The target is Hcp, the protein whose rings stack to form the tube of the type VI secretion system in Pseudomonadota. Its site combines a helix and the preceding loop with a neighbouring stretch of beta strand.

Target sequence: MAIDVYIQIDGIKGESTDDLHKDWIECKTVDWEVLQPKSATASTGGGHTAERCEHKDIVFTKVADLASPLLLQNSSSGKTIPKAKFEFMRADGKGERVRYFEIELTNVMISSVKPSIESGEILNETVGLKYSTVKWKYTQQKQGGGTAGNTSGGWDLSTNKVI

Starting design, a 93-residue minibinder: GNKLSFDFDEELTEEEQIEMQALPLVYMMKVIRSFPDEKRKEGLAVAREMVEFYKKNYSPEEYEAMKKKMIKYFDEYLGGDEEYKAIFLKIIN

Modelled complex:
């Protein structure tokens, strides 16, 4: 399976063998619409009740792997994790895999881990993340390869201010 | 196939809340059993730490109720593996 998105969570190793993401957690989906509070004021980022769109949780899905026990432990204890980072990959104009979007989170908590078993015994998990700050960076690719530039932004939920 | 999921947002009785706390540990044991041998030791260490967290943060009576549910769920989802059950029982005891 080709993996286009990876997350690194401090202290929690996954199973990625990708050259750029060794030991990262391989993501199947990431719902980042909850990163835009004003545009997502009514949106749900996963979970239910008190964890809905008002908390701006980021939700990703994964197949159960080496990270699962630690994600469950951290969710149960409410432990704060210093940093987590998503990296999104795509092919550039030359077919090389490049990072085109990044999301960095600080003071992260694993707000939920929701396992789901589909036919064929594959264990899937939906993981919710709360955080104090988020920073993102989009990197535009040139047609012939290389970087054309980037844009970035950020938000601090604890102070409700742009950073 | 059947879906196994749990949701912590529902309004639950006290008994159901204890049951909900038991499921994560059993699920963790299920995932750990599938690990390669060289990684299983690390996974089991995390399971032991989770049990210590429960013992620290719940009363003895609450933990005993939780443990009974853990055993019930283990038998339901992981039954038939006597060697792994012995490991599980040692961890939760």

All structures and outcomes here are computed by a model, and none has been tested experimentally.

At the start, the binder's first strand places L4 and F6 against target I117 and P115. Its first two helices and their connecting loop cover the target's helical side, around L66, P69, L72 and Q73. Each variant is built on and compared with the reference, the best design so far. Swap positions always refer to the binder.

Variant 1 swaps S to N at position 5, E to P at 11 and F to L at 35, and the predicted loss is large. The model cannot place it reliably. Binder F35 covers target D65, L66 and P69, and the smaller leucine may leave that patch underfilled, although the swaps are not tested separately.

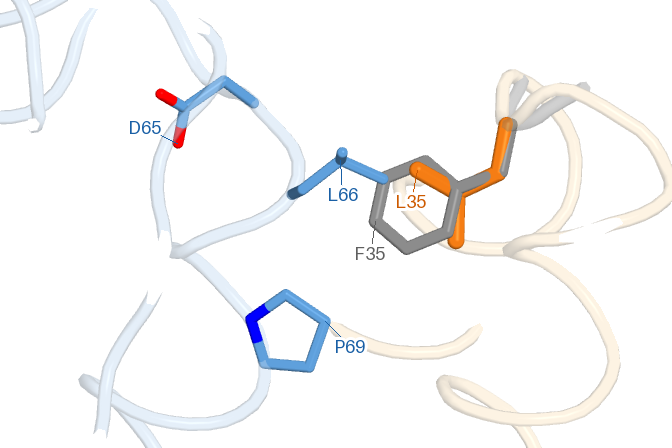
F to L at 35 near target D65, L66 and P69, overlaid on the reference pose, with the old side chain gray, the new one orange and target residues blue. Only one of the repeated predictions is pictured each time, with dashes for its possible hydrogen bonds; the description keeps to bonds found in a majority of the models.

Variant 2, with N to M at position 2, F to L at 6, Y to A at 27 and I to L at 32, is much less likely to bind, by the model. No dependable complex emerges. Binder Y27 lies against target L72 and P115 and hydrogen-bonds to E125, a double role that alanine cannot fill. The binder residues touching target P115 (F6) and P69 (I32) also change shape.

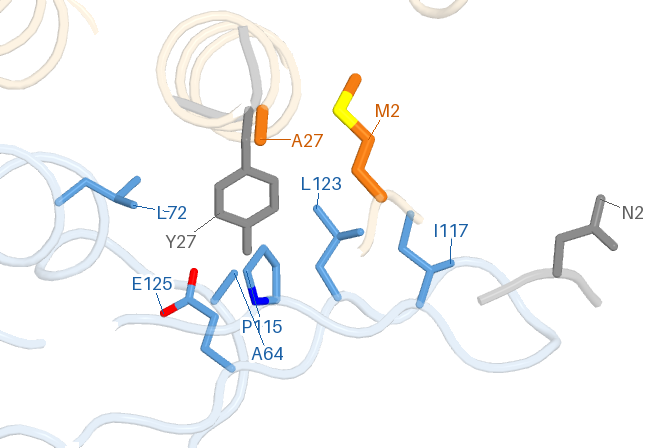
Y to A at 27 and N to M at 2, overlaid on the reference pose near target L72, P115, I117 and E125.

In variant 3, N to I at position 2, D to N at 9 and Y to F at 54 leave the modelled interaction essentially unchanged. All three are peripheral. Position 2 still grazes target I117, position 9 makes no lasting contact, and position 54 loses only a faint touch on target S76.

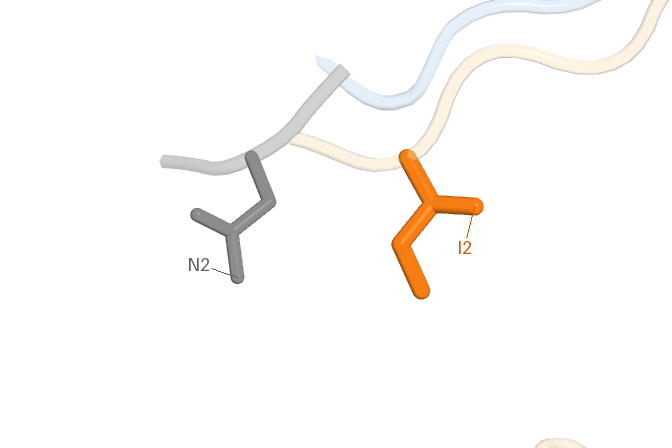
N to I at 2, with the reference overlaid on the new pose and no target residue near enough to draw.

Variant 4 carries K to L at position 3, S to F at 5 and D to N at 9, and it is about level with the reference by the score. The new phenylalanine rests on target P115, which serine only brushed, while position 3 stays marginal. Added hydrophobic contact on this strand brings no evident net benefit.

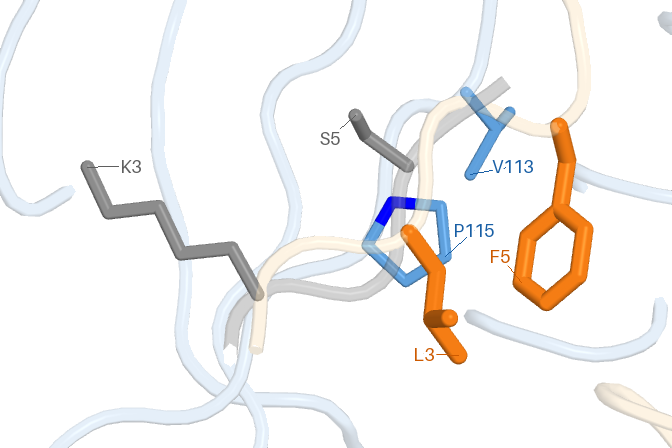
K to L at 3 and S to F at 5 near target V113 and P115, with the reference overlaid on the new pose.

With L to F at position 4, F to Y at 6 and I to L at 32, variant 5 is expected to be a far weaker binder. Its placement is uncertain. The swaps look conservative, but the original residues meet target I117, P115 and P69, respectively, where the fit may depend on exact shape.

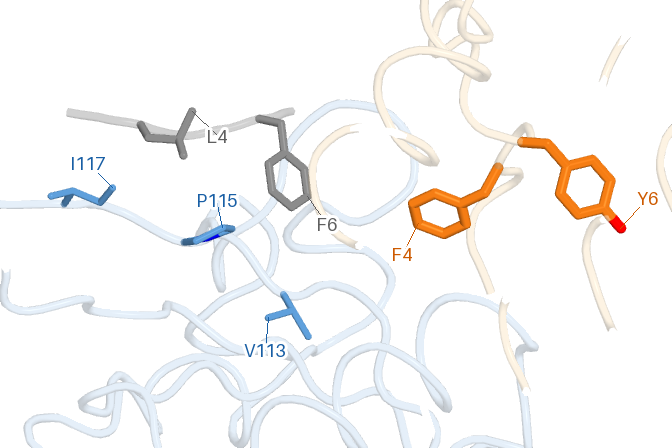
L to F at 4 and F to Y at 6, overlaid on the reference pose near target V113, P115 and I117.

Variant 6 combines N to I at position 2, S to N at 5, S to Q at 34 and F to W at 53. It is a predicted gain and becomes the reference, with all four swaps kept. The larger ring of binder W53 covers target S76 as well as S77, and binder Q34 just reaches target E121 and L123. Wider coverage at the rim may explain the gain. The swap at 5 also appears in variant 1, so it is not always harmful.

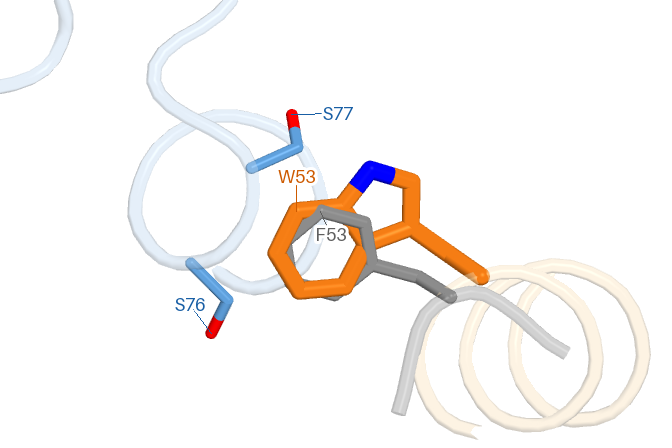
F to W at 53 beside target S76 and S77.

For variant 7, the swaps are K to A at position 3, F to W at 6, D to N at 7 and E to P at 49, and the modelled interaction gets much weaker. The model finds no trustworthy arrangement. Proline cannot keep the hydrogen bond from binder E49 to target Q73 and tends to break helices, while tryptophan may crowd target P115.

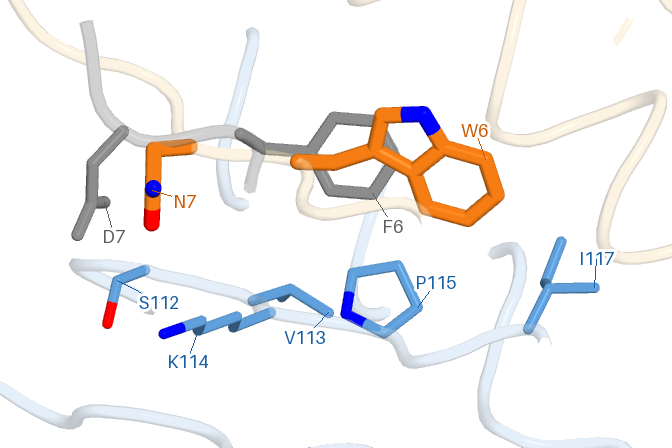
F to W at 6 and D to N at 7 near target residues S112 to P115 and I117.

Variant 8 introduces F to H at position 6, M to T at 28 and K to Q at 30, and it is far inferior by the score. Its docking is unresolved. The first two swaps put more polar groups where the reference meets target P115, P69 and L72, which plausibly weakens hydrophobic packing. The third shortens a side chain that lies along target I117 and L123.

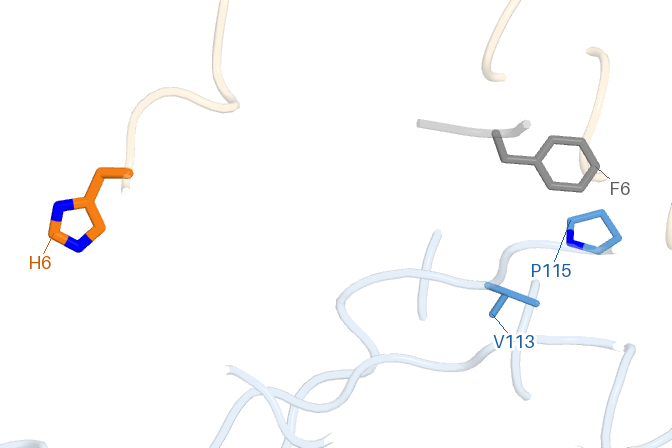
F to H at 6, overlaid on the reference pose near target V113 and P115.

D to N at position 7, Y to P at 27 and Y to L at 54 give variant 9 a large predicted loss. No reliable binding mode appears. Positions 7 and 54 only skim the target, so suspicion falls on 27. Like alanine, proline lacks the ring and the hydroxyl that reaches target E125, and it may also distort the binder's first helix.

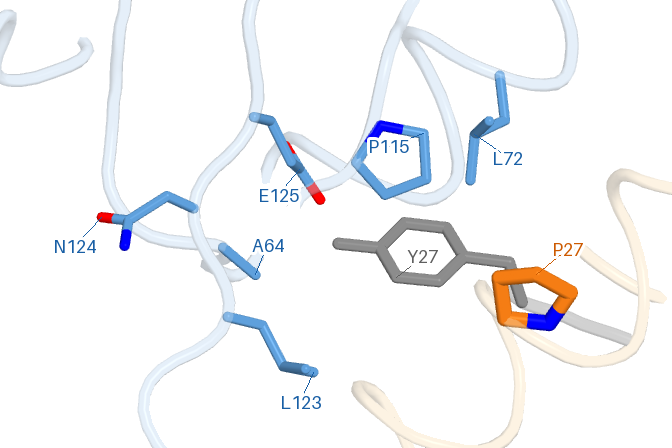
Y to P at 27, overlaid on the reference pose near target L72, P115 and E125.

Variant 10 has I to T at position 2, F to I at 6, D to T at 7 and M to F at 50, and it is expected to be a much weaker binder. The model cannot settle on a complex. A rigid ring may fit target Q73 less well than the flexible binder M50. Leucine, tyrosine, tryptophan, histidine and isoleucine at 6 have now all accompanied large losses, suggesting a close fit for phenylalanine, though none is tested alone.

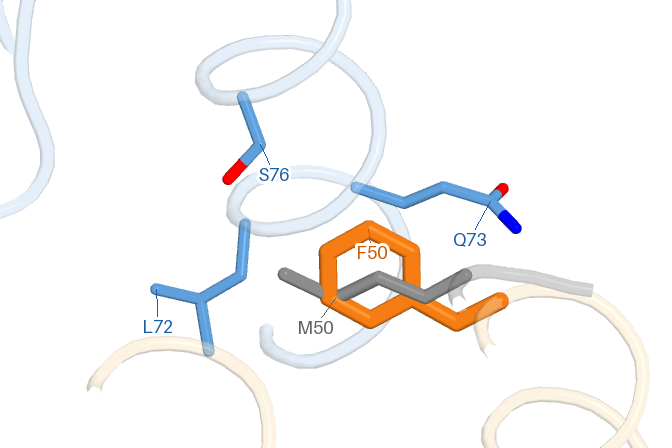
M to F at 50 near target L72, Q73 and S76.

In variant 11, with K to Q at position 3, D to N at 9 and P to V at 24, the modelled interaction gets much stronger. This becomes the reference. Binder Q3 hydrogen-bonds to the backbone of target P115, which lysine only grazed. Binder V24 sits firmly on target L72, and binder N9 reaches target K130.

Binder L4 and F6 also gain backbone hydrogen bonds to target P115 and V113, pairing the two strands, while binder W53 loses its hold on target S76. The pairing is a plausible source of the gain. Since the swap at 9 appears in two neutral variants, it is probably not sufficient alone.

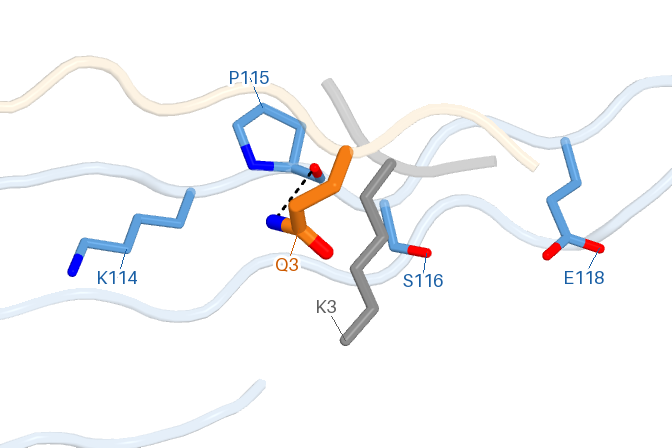
K to Q at 3 beside target K114, P115, S116 and E118.

Variant 12 swaps I to L at position 2, L to W at 4 and M to W at 28, and it is less likely to bind, by the model. Binder W4 still touches target P115, but the backbone hydrogen bonds at 2 and 4 disappear, as does the bond from binder Q3. Binder W28 leaves target L72 for D65 and L66 while keeping P69. The bulky rings may pry the strands apart, and new contacts from binder F8 to target L72, I110 and S111 do not appear to compensate.

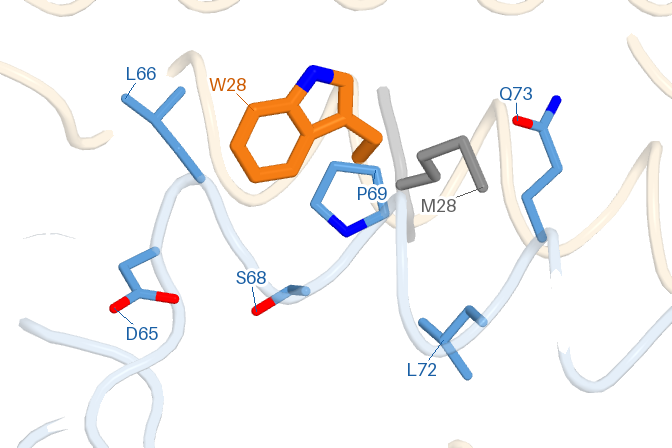
M to W at 28 among target D65, L66, P69 and L72.

Variant 13, with I to L at position 2, Q to H at 3, I to K at 32 and K to R at 39, is far inferior by the score. It has no well-defined position on the target. Lysine brings a charge to where binder I32 meets the nonpolar target P69, and histidine may not reproduce the bond from binder Q3 to the target backbone.

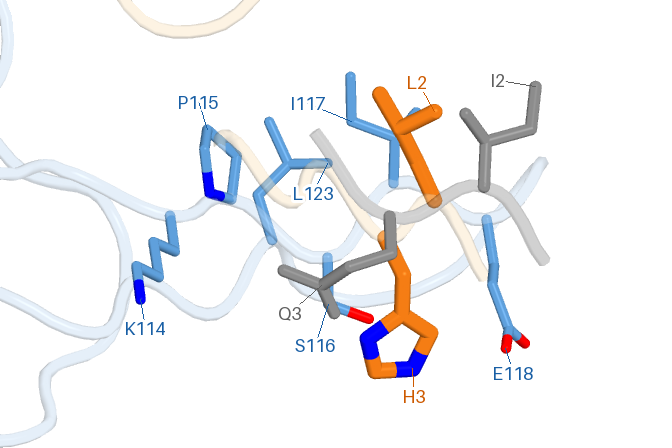
I to L at 2 and Q to H at 3, overlaid on the reference pose near target residues K114 to E118.

A variant with L to V at position 4, I to L at 32 and F to H at 35, variant 14, shows a large predicted loss. The modelled complex is again unreliable. Valine shortens the side chain against target P115, and histidine is a more polar cover for target L66 and P69. Every variant altering binder I32 or F35 has fared poorly, though always with other swaps present.

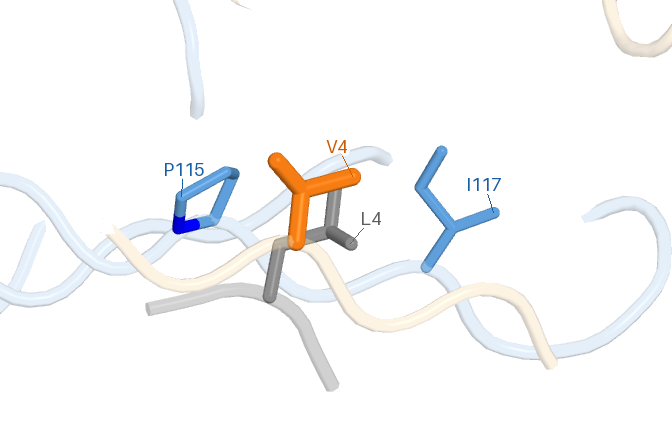
L to V at 4 near target P115 and I117.

Variant 15 carries E to R at position 14, M to V at 28 and L to V at 78. It is expected to be a stronger binder and becomes the reference. Binder V28 keeps methionine's contacts with target P69 and L72, whereas positions 14 and 78 have no lasting target contact before or after. Binder V31 gains target S68, and binder Q21 settles against target S76, moving its hydrogen bond to that residue's backbone. A compact, nonpolar valine may seat the helix better than methionine, polar threonine or bulky tryptophan, but the distant swaps could also contribute.

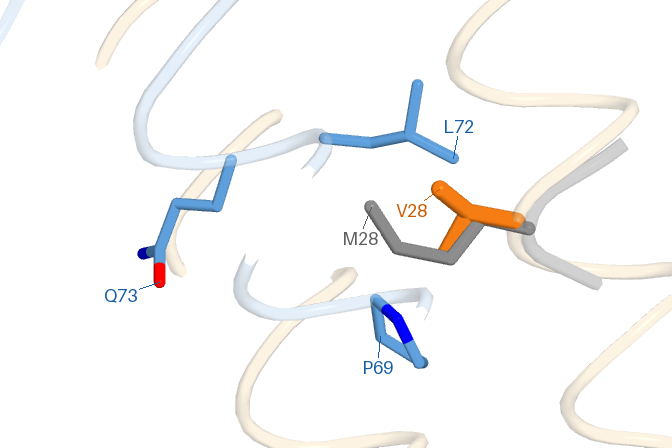
M to V at 28 beside target P69, L72 and Q73.

Variant 15 is the best design overall, with a confidently modelled interface and a large predicted gain over the start. It retains the swaps of variants 6, 11 and 15.

Final sequence: GIQLNFDFNEELTREEQIEMQALVLVYVMKVIRQFPDEKRKEGLAVAREMVEWYKKNYSPEEYEAMKKKMIKYFDEYVGGDEEYKAIFLKIIN

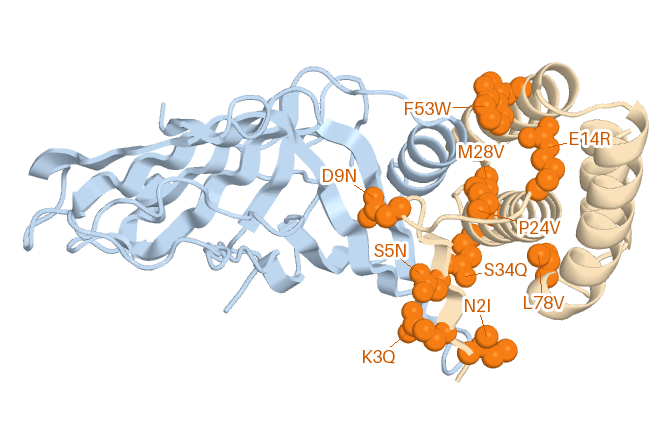
The final complex, with the target pale blue, the binder pale orange and side chains that differ from the start as orange spheres.

The predictions favor a binder strand that pairs with the target's, with backbone hydrogen bonds from binder positions 2, 4, 6 and 8 to target I117, P115, V113 and S111. The preferred side chains there are glutamine at 3 to bond to the target backbone, leucine at 4, and phenylalanine at 6 against target L72, V113 and P115.

On the helical side, the model favors compact nonpolar binder residues (V24, V28, V31, I32 and V46) over the patch around target P69 and L72, with binder F35 covering target L66 and P69. Binder Y27 bridges the two parts of the site and bonds to target E125. At the rim, binder N9, Q21 and E49 bond to target D57, S76 and Q73, and binder W53 rests on target S77.

The predictions disfavor replacing binder F6, Y27, I32 or F35, putting large rings at 4 or 28, adding polar or charged groups over target P69, and placing proline at the helical contact positions 27 and 49. Because every variant combines several swaps, these preferences are inferences from recurring patterns and contacts.